# Tuning a minibinder against [ribosomal protein bS18]-alanine N-acetyltransferase

The target is [ribosomal protein bS18]-alanine N-acetyltransferase from Fibrobacteraceae.

Target sequence: MLMSDFAMTIREMEEKDFAAVLEIQNATHFENWDEKALRNLWMKTYTFAFVAEAPDAQGEWKVAGYALFALAADEAELLAISTAPEFLRKGIASEIFAEGEEALADAGARNFYLEVREKNRAAIAFYQSLGFDKCGERREYYSDGENAVLMSRPL

Starting binder: RREQFKIFQGIVLLLTDMLSPLVEQGKIDEAIQIMKEELDAYVKAGKINQDEAEYGLLVYKRVVQ

This is the structural model for those sequences.
């Protein structure tokens, strides 16, 4: 596959990134975190968290996306992934996932798992494009009563 | 942080391997109970923290059920 010409750098998430991550999360998700929730998740020893940095329209490098994963035994979980709206359709989420997958495989992961709102068809389609298949559901999983679709793939 | 994850990971993998005969015999509830008890003991011994034990058990239940 040809390398993208769009510049980006993917690195481990640091505390300095929290403001940018929260801004992206609040712009793109139904349920919003506060800083305490993000810090608590980020601090878990079993969490692997990444940010992508990329230049905006003015050439200034910004946090353009993030992902959080968890791992126990050989089972990895995608906890969250998102791209800032101004950086959409540049392959950022795909590249963050690929970097996270490599790190988790190195740490022992052999399968990925995720949960997604049943009605979030765009996210489901994106995960299917990454090789995930539906494998179940949890009824009334979200606070507003929406079901979760469970998806998995081998590494 | 990386070192602590490796300790947690090693413990969960060891316990999963030890309990696989029970799972193969269909004794799923027994395997889950023993996993919980063993993880709790490792917390008491200071080898892993409570968050790790809870997450390890959650993942184990997902896999064996």
């Amino acid at each position: 596959m040809l390398m993208s010409d769009f510049a980006m750098t993917i690195r481990e998430m640091e505390e300095k990134d929290f403001a940018a991550v929260l801004e992206i999360q609040n712009a793109t998700h139904f349920e919003n975190w506060d800083e305490k929730a993000l810090r608590n998740l980020w601090m878990k020893t079993y969490t692997f968290a990444f940010v992508a940095e990329a230049p905006d329209a003015q050439g200034e490098w910004k946090v353009a996306g993030y992902a959080l994963f968890a791992l126990a035994a050989d089972e990895a979980e995608l906890l969250a992934i998102s791209t800032a709206p101004e950086f959409l359709r540049k392959g950022i989420a795909s590249e963050i996932f690929a970097e996270g997958e490599e790190a988790l495989a190195d740490a022992g992961a052999r399968n990925f798992y995720l949960e997604v709102r049943e009605k979030n068809r765009a996210a489901i389609a994106f995960y299917q494009s990454l090789g995930f298949d539906k494998c179940g559901e949890r009824r009334e999983y979200y606070s507003d009563g929406e079901n979760a679709v469970l998806m998995s793939r081998p590494l | 942080r990386r070192e602590q994850f490796k300790i947690f990971q090693g413990i969960v993998l060891l316990l999963t391997d030890m309990l696989s005969p029970l799972v193969e015999q269909g004794k799923i509830d027994e395997a889950i109970q023993i996993m919980k008890e063993e993880l709790d003991a490792y917390v008491k011994a200071g080898k892993i923290n409570q968050d790790e034990a809870e997450y390890g058990l959650l993942v184990y239940k997902r896999v064996v059920q």

All structures and outcomes here are inferred from computational predictions, not measured.

## Round 1: p.Arg1Gln and p.Gln9Asn

Together, p.Arg1Gln and p.Gln9Asn are predicted to be neutral. At the binder's N-terminus, Arg1 hydrogen-bonds to the backbone of target Trp42, Lys44 and Thr47, whereas glutamine only grazes target Thr45. In binder helix 1, the shorter Asn9 loses a hydrogen bond to target Ala107, keeps the one to Ala73 and gains contact with Ala72. Losses and gains may cancel, and the starting design remains the running best.

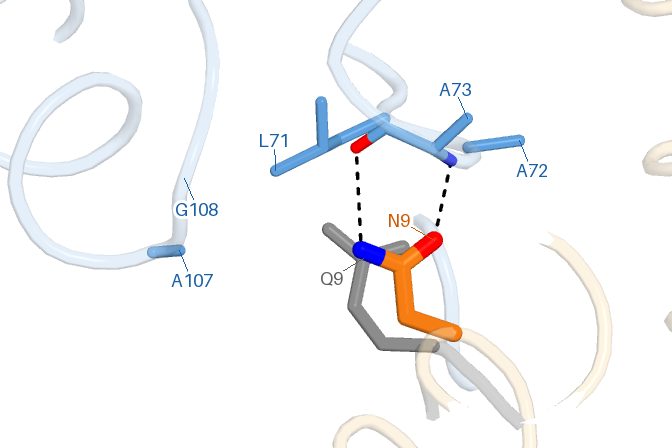
Binder p.Gln9Asn near target Ala72, Ala73 and Ala107, with the old side chain gray, the new one orange and target residues blue. Only one of the repeated predictions is pictured each time, with dashes for its possible hydrogen bonds; the discussion ignores those that don't recur across predictions.

## Round 2: p.Gln4His, p.Phe5Met and p.Asn49Ser

Combining p.Gln4His, p.Phe5Met and p.Asn49Ser is expected to reduce affinity sharply. Binder Phe5, in helix 1, nestles among target Thr45, Tyr46, Phe48 and Leu71, but methionine reaches only Tyr46. Binder His4 preserves the contact with target Thr45, while Ser49, in a binder loop, loses a marginal one. Removing the broad aromatic ring is the likeliest cause, although it is not tested alone.

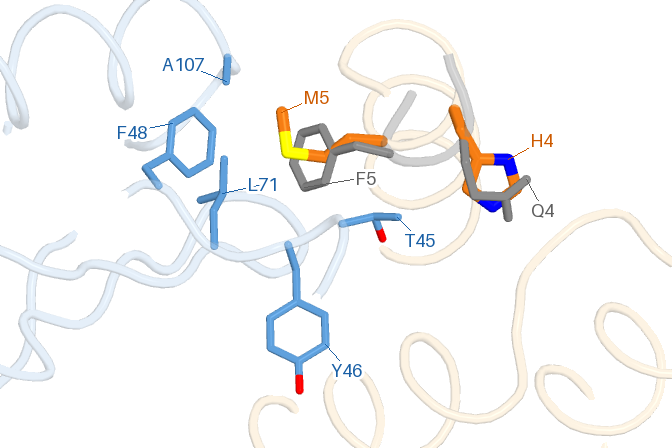
Binder p.Phe5Met and p.Gln4His beside target Thr45, Tyr46, Phe48 and Leu71.

## Round 3: p.Arg1Lys

On its own, p.Arg1Lys is predicted to be harmless, with no gain. Lysine retains the positive charge, but here it loses arginine's hydrogen bonds to the target backbone and just brushes target Thr45. Those bonds appear dispensable, perhaps because a mobile chain end is costly to hold still.

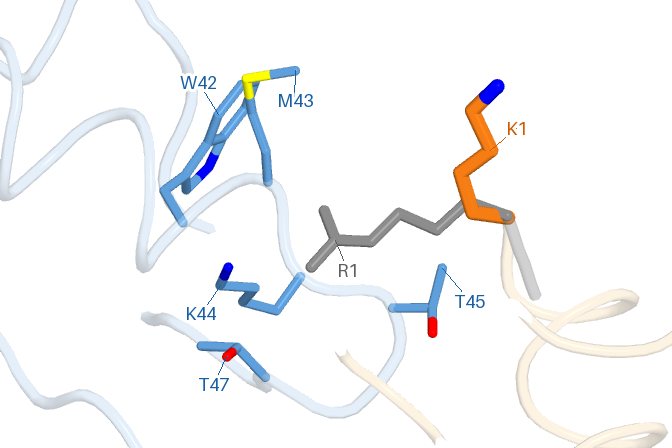
Binder p.Arg1Lys beside target Trp42, Lys44, Thr45 and Thr47.

## Round 4: p.Phe8Asp, p.Val12Leu and p.Arg62Met

The substitutions p.Phe8Asp, p.Val12Leu and p.Arg62Met are predicted to be strongly deleterious. In the running best, binder Phe8 covers target Ala72, and binder Val12 skims target Ala73. From binder helix 3, Arg62 forms a salt bridge with target Glu77 and leans on Tyr113. The variant cannot be placed reliably, so its contacts are unknown. Putting a charge against a nonpolar patch and removing a salt bridge could both contribute.

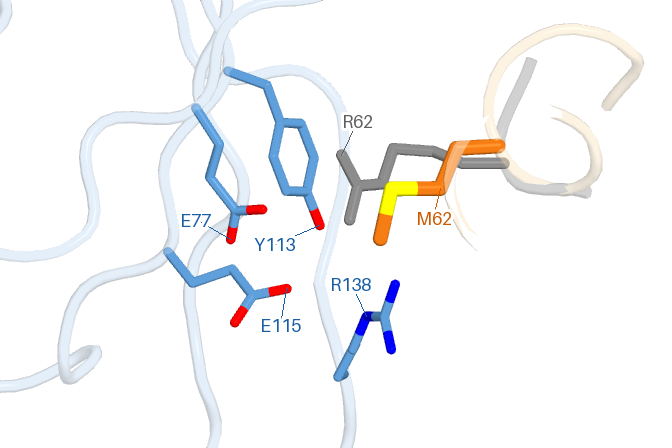
Binder p.Arg62Met, overlaid on the earlier pose, near target Glu77, Tyr113, Glu115 and Arg138.

## Round 5: p.Arg1Lys and p.Gln9Asn

Pairing p.Arg1Lys with p.Gln9Asn is expected to enhance affinity. Binder Lys1 rests against target Thr45, without arginine's backbone bonds in this model. Binder Asn9 again gives up target Ala107 and fits against Ala72 and Ala73, hydrogen-bonding to the latter's backbone. Neither lysine alone nor asparagine alongside Gln1 gives a gain, so the benefit seems to depend on the combination. Both substitutions enter the running best.

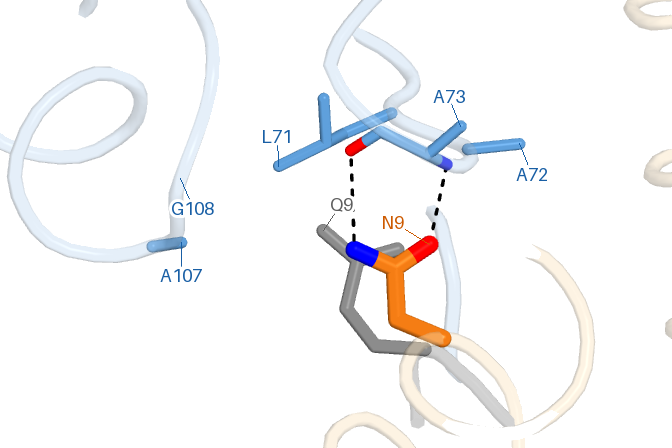
Binder p.Gln9Asn with target Leu71, Ala72, Ala73 and Ala107.

## Round 6: p.Asn9Asp and p.Leu13Val

With p.Asn9Asp and p.Leu13Val, predicted affinity falls steeply. Both original residues in binder helix 1 touch target Ala73, and no dependable arrangement emerges for the variant. Aspartate has asparagine's shape, but is charged and lacks its side-chain hydrogen-bond donor, which may suit the target backbone poorly. Valine, a weaker helix former than leucine, could add to the cost.

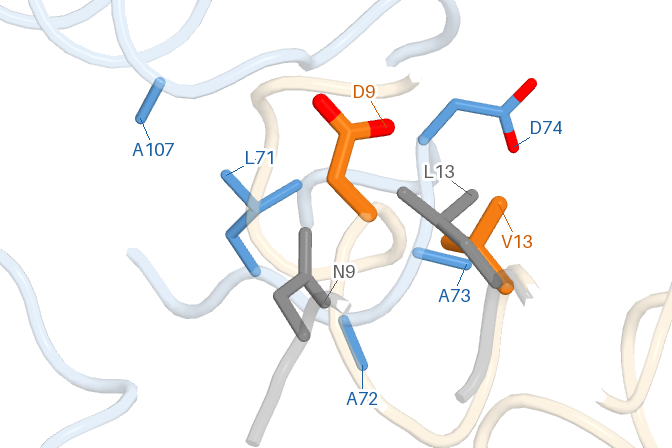
Binder p.Asn9Asp and p.Leu13Val, overlaid on the earlier pose, near target Ala72, Ala73 and Asp74.

## Round 7: p.Tyr55Arg and p.Arg62Ala

Introducing p.Tyr55Arg and p.Arg62Ala into binder helix 3 is predicted to be very harmful. Binder Tyr55 lies across target Tyr46, Ala70, Leu71 and Ala72 and hydrogen-bonds to Glu77. Its replacement still meets target Tyr46, forms a salt bridge with Glu77 and hydrogen-bonds to Tyr113, but abandons the Ala70 to Ala72 stretch. Binder Ala62 makes no lasting contact, and the binder shifts. The new polar links apparently cannot repay the combined losses.

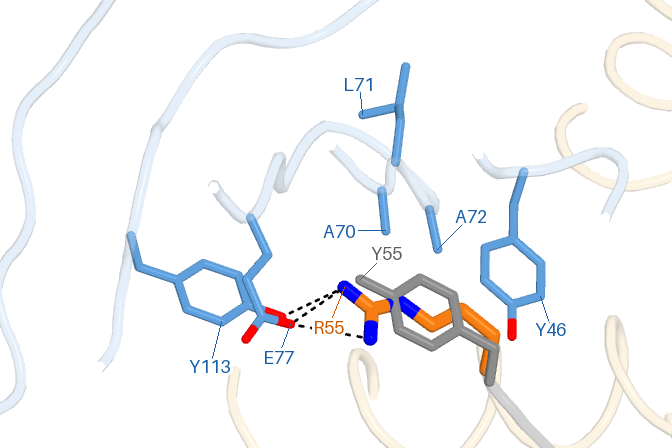
Binder p.Tyr55Arg among target Tyr46, Leu71, Glu77 and Tyr113.

## Round 8: p.Tyr55Ile

By itself, p.Tyr55Ile is expected to reduce affinity greatly. The binder's placement becomes uncertain, so only the old contacts offer guidance. Isoleucine is hydrophobic, but has neither a flat ring to lay over the target strand nor a hydroxyl for target Glu77. Nonpolar character alone seems insufficient here.

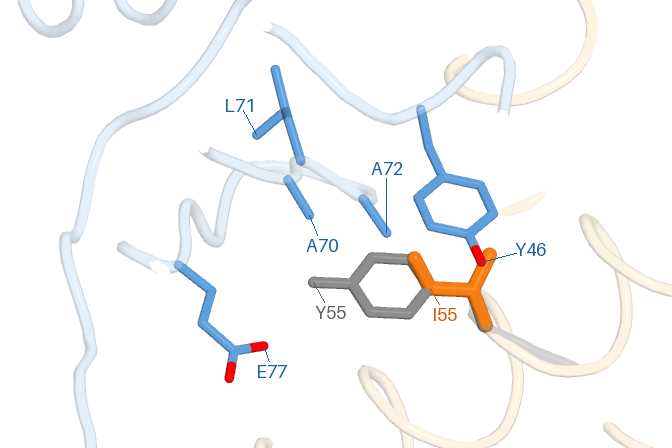
Binder p.Tyr55Ile, overlaid on the earlier pose, near target Tyr46, Ala70, Leu71, Ala72 and Glu77.

## Round 9: p.Asn9Asp and p.Val59Ala

The pair p.Asn9Asp and p.Val59Ala is predicted to be highly deleterious, and yields no trustworthy complex. Binder Val59, in helix 3, normally sits against target Ala72 and Glu75, where alanine might leave a gap. Aspartate at binder position 9 again accompanies a large loss, which raises suspicion without separating its effect from its partners'.

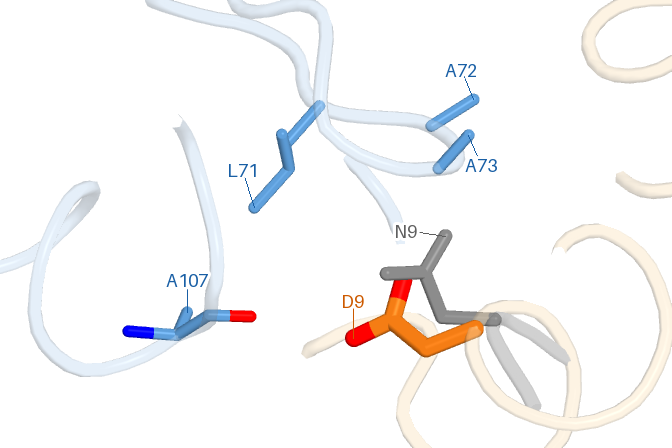
Binder p.Asn9Asp, overlaid on the earlier pose, near target Ala72 and Ala73.

## Round 10: p.Val63Arg

The substitution p.Val63Arg is predicted to be neutral. Near the end of binder helix 3, valine's contact with target Glu75 gives way to a salt bridge with target Asp74. Exposed charges are already well solvated by water, which may explain why pairing them brings no net gain. Valine stays.

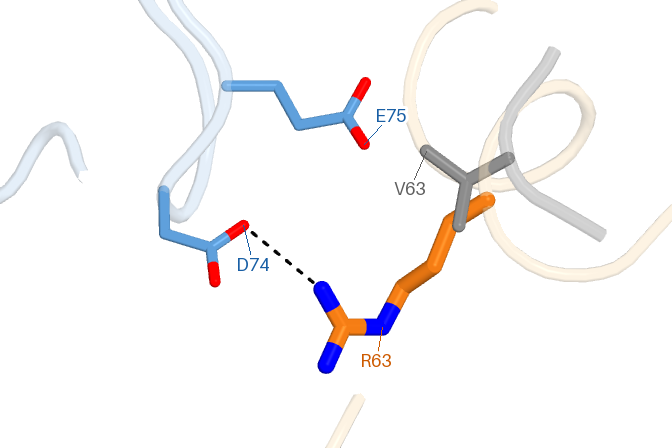
Binder p.Val63Arg beside target Asp74 and Glu75.

## Round 11: p.Leu13Gln

In binder helix 1, p.Leu13Gln is predicted to be beneficial. Leucine presses against target Ala73, whereas glutamine only skims Ala73 and Asp74. Elsewhere, binder Arg2 gains a salt bridge with target Glu12. The lighter local contact does not explain the gain, though the distant bridge may contribute. Gln13 joins the running best.

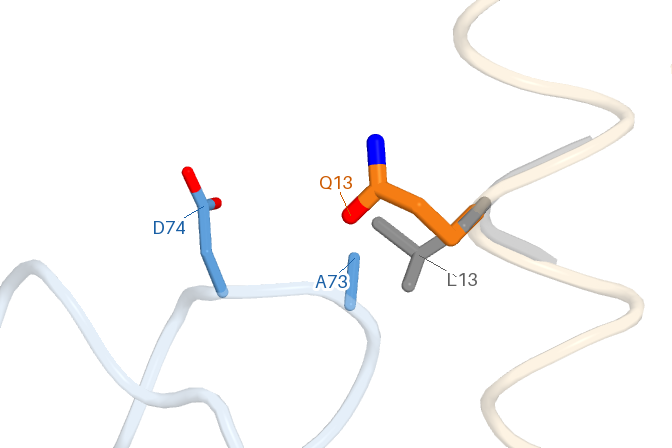
Binder p.Leu13Gln beside target Ala73 and Asp74.

## Round 12: p.Asn9Leu

Making p.Asn9Leu is expected to reduce affinity substantially. Leucine still contacts target Ala72 and Ala73, but the hydrogen bond to the Ala73 backbone disappears. Binder Phe5 also picks up target Thr45, while binder Tyr55 loses target Leu71. Since leucine is roughly asparagine's shape, the result suggests that the amide's hydrogen bonding matters beyond simply filling the space.

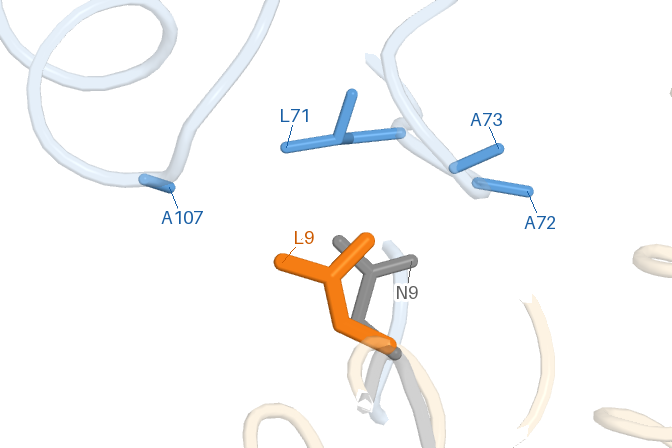
Binder p.Asn9Leu with target Leu71, Ala72 and Ala73.

## Round 13: p.Lys1Gln, p.Gln4Arg and p.Val59Lys

Taken together, p.Lys1Gln, p.Gln4Arg and p.Val59Lys are predicted to be severely harmful. In the current running best, binder Lys1 does hydrogen-bond to the backbone of target Trp42, Lys44 and Thr47; of these bonds, glutamine keeps only that to Lys44. Binder Arg4 loosens the contact with target Thr45. Binder Lys59 retains valine's neighbors, but may pay for bringing a charge into the interface. A new salt bridge from binder Arg62 to target Glu115 does not compensate, and no single substitution can be blamed.

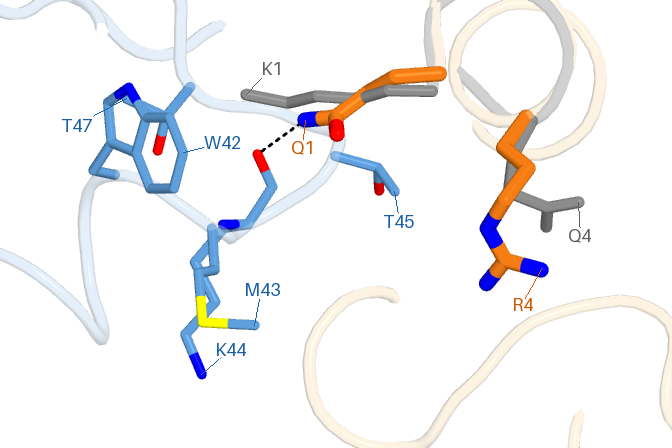
Binder p.Lys1Gln and p.Gln4Arg near target Trp42, Lys44, Thr45 and Thr47.

## Round 14: p.Glu24Lys and p.Lys27Arg

Applying p.Glu24Lys and p.Lys27Arg is expected to leave affinity about the same. These positions, in binder helix 1 and the following loop, make no persistent target contact before or after, which probably explains why even a charge reversal is tolerated. The running best is unchanged.

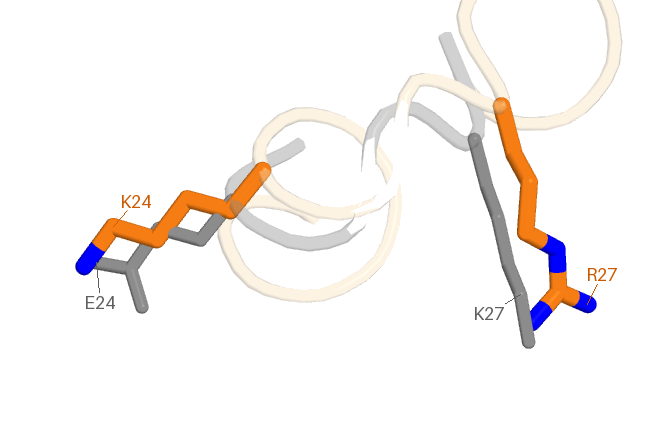
Binder p.Glu24Lys and p.Lys27Arg, with no target residue close enough to draw.

## Round 15: p.Leu14Lys, p.Asp17Ala and p.Glu24Lys

As a group, p.Leu14Lys, p.Asp17Ala and p.Glu24Lys are expected to enhance affinity. None of these helix 1 residues, old or new, steadily touches the target, so their contacts cannot explain the result, although binder Gln13 now settles against target Ala73. Alanine may stabilize the helix, and a more positive binder may complement the acidic target. All three are carried forward, their separate contributions unknown.

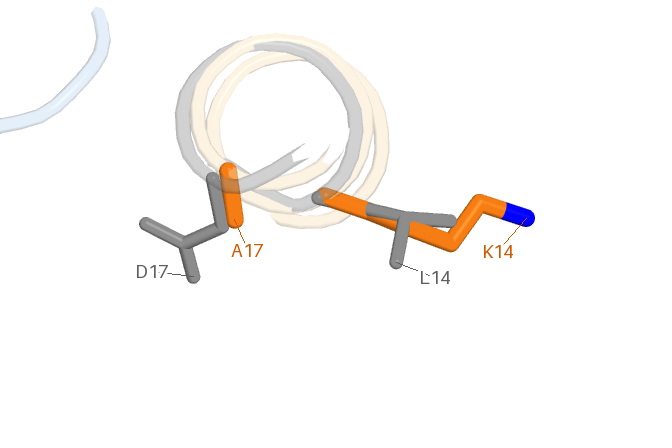
Binder p.Leu14Lys and p.Asp17Ala, with no target residue near enough to show.

## Round 16: p.Gln13Leu

The reversal p.Gln13Leu is predicted to be neutral. Either side chain now rests on target Ala73. Glutamine's advantage in round 11 thus seems to depend on the surrounding sequence, which has since changed. The running best keeps Gln13.

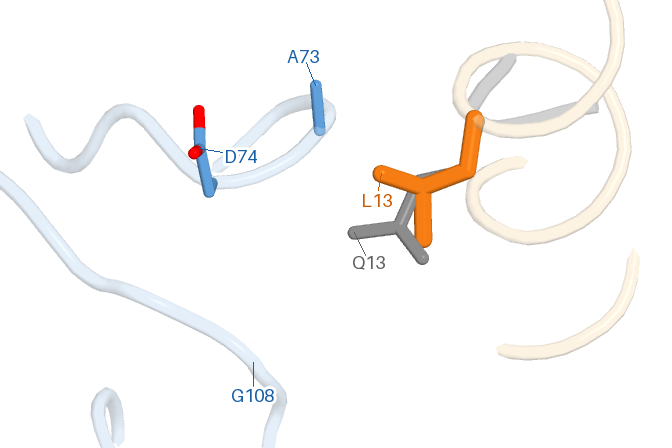
Binder p.Gln13Leu beside target Ala73, Asp74 and Gly108.

## Round 17: p.Phe8Asn

The single substitution p.Phe8Asn is predicted to be deleterious. The ring covers target Ala72, while the small polar replacement finds no steady partner. Binder Gln4 also loses target Thr45, and binder Asn9 loses target Ala72, suggesting that the ring helps seat helix 1. New contacts, from binder Phe5 to target Thr45 and from binder Lys6 to target Asp106 and Ala107, do not make up the difference.

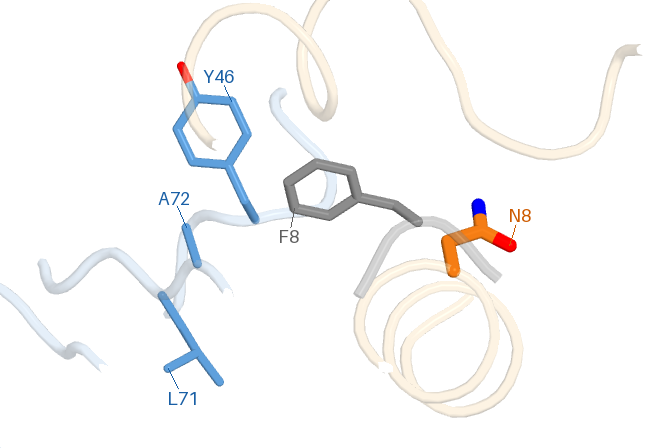
Binder p.Phe8Asn near target Tyr46, Leu71 and Ala72.

## Round 18: p.Asn9Val

For p.Asn9Val, the prediction is a large reduction in affinity. Valine loses target Ala72 and the backbone hydrogen bond to Ala73, a residue it now hardly reaches. As with leucine, the missing amide is a plausible cause, perhaps compounded by valine's shorter, branched shape.

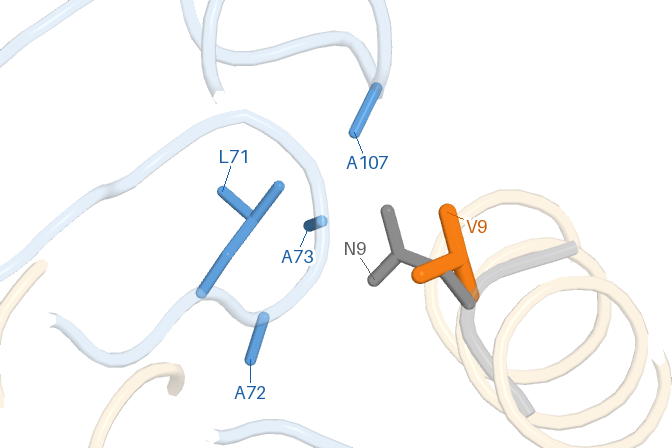
Binder p.Asn9Val with target Ala72, Ala73 and Ala107.

## Round 19: p.Arg2Gln and p.Phe5Asp

Jointly, p.Arg2Gln and p.Phe5Asp are predicted to be very harmful. Binder Arg2 pairs with target Glu12 and lies against Phe48, while binder Phe5 fits among target Tyr46, Phe48 and Leu71. The variant has no reliable position on the target. Glutamine cannot preserve the salt bridge, and aspartate would put a charge into a hydrophobic patch, so both may contribute.

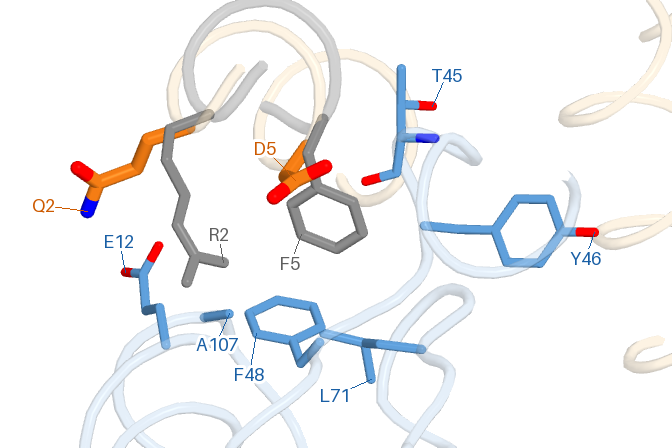
Binder p.Phe5Asp and p.Arg2Gln, overlaid on the earlier pose, near target Glu12, Tyr46, Phe48 and Leu71.

## The final design

The best design overall comes from round 15 and carries p.Arg1Lys, p.Gln9Asn, p.Leu13Gln, p.Leu14Lys, p.Asp17Ala and p.Glu24Lys. Its interface is modelled with confidence, and it is predicted to bind far better than the starting design.

Final binder: KREQFKIFNGIVQKLTAMLSPLVKQGKIDEAIQIMKEELDAYVKAGKINQDEAEYGLLVYKRVVQ

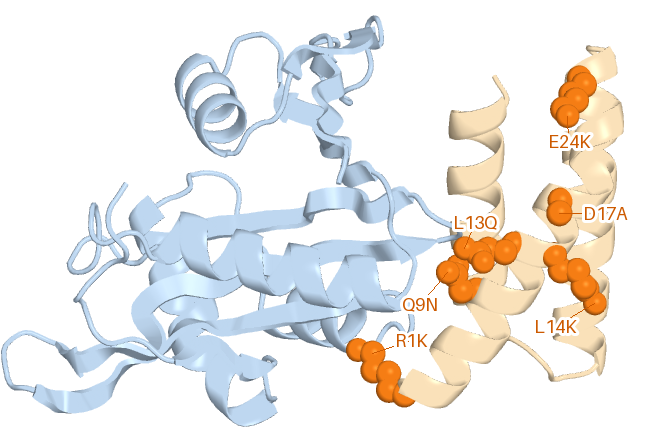
The final complex, with the target pale blue, the binder pale orange and side chains that differ from the start as orange spheres.

## What this target wants from a binder

The predictions favor aromatic side chains from binder helices 1 and 3 covering target Tyr46, Phe48 and the Ala70 to Ala72 strand. Single substitutions support binder Phe8 and especially Tyr55, which also hydrogen-bonds to target Glu77. At binder position 9, they favor a neutral amide, asparagine in the final design, that can hydrogen-bond to the backbone of target Ala73.

Evidence from combined substitutions also suggests keeping the binder's aromatic Phe5 and compact, nonpolar Val59, along with Arg2 and Arg62 opposite target Glu12 and Glu77. Binder positions 1, 13 and 63 are more permissive, and changes to helix 1 away from the interface can improve predicted affinity.

The predictions disfavor replacing the interface rings with aliphatic or polar side chains, and placing a hydrophobic residue, or probably an acidic one, at binder position 9. They give no reason to trade close packing for an extra salt bridge.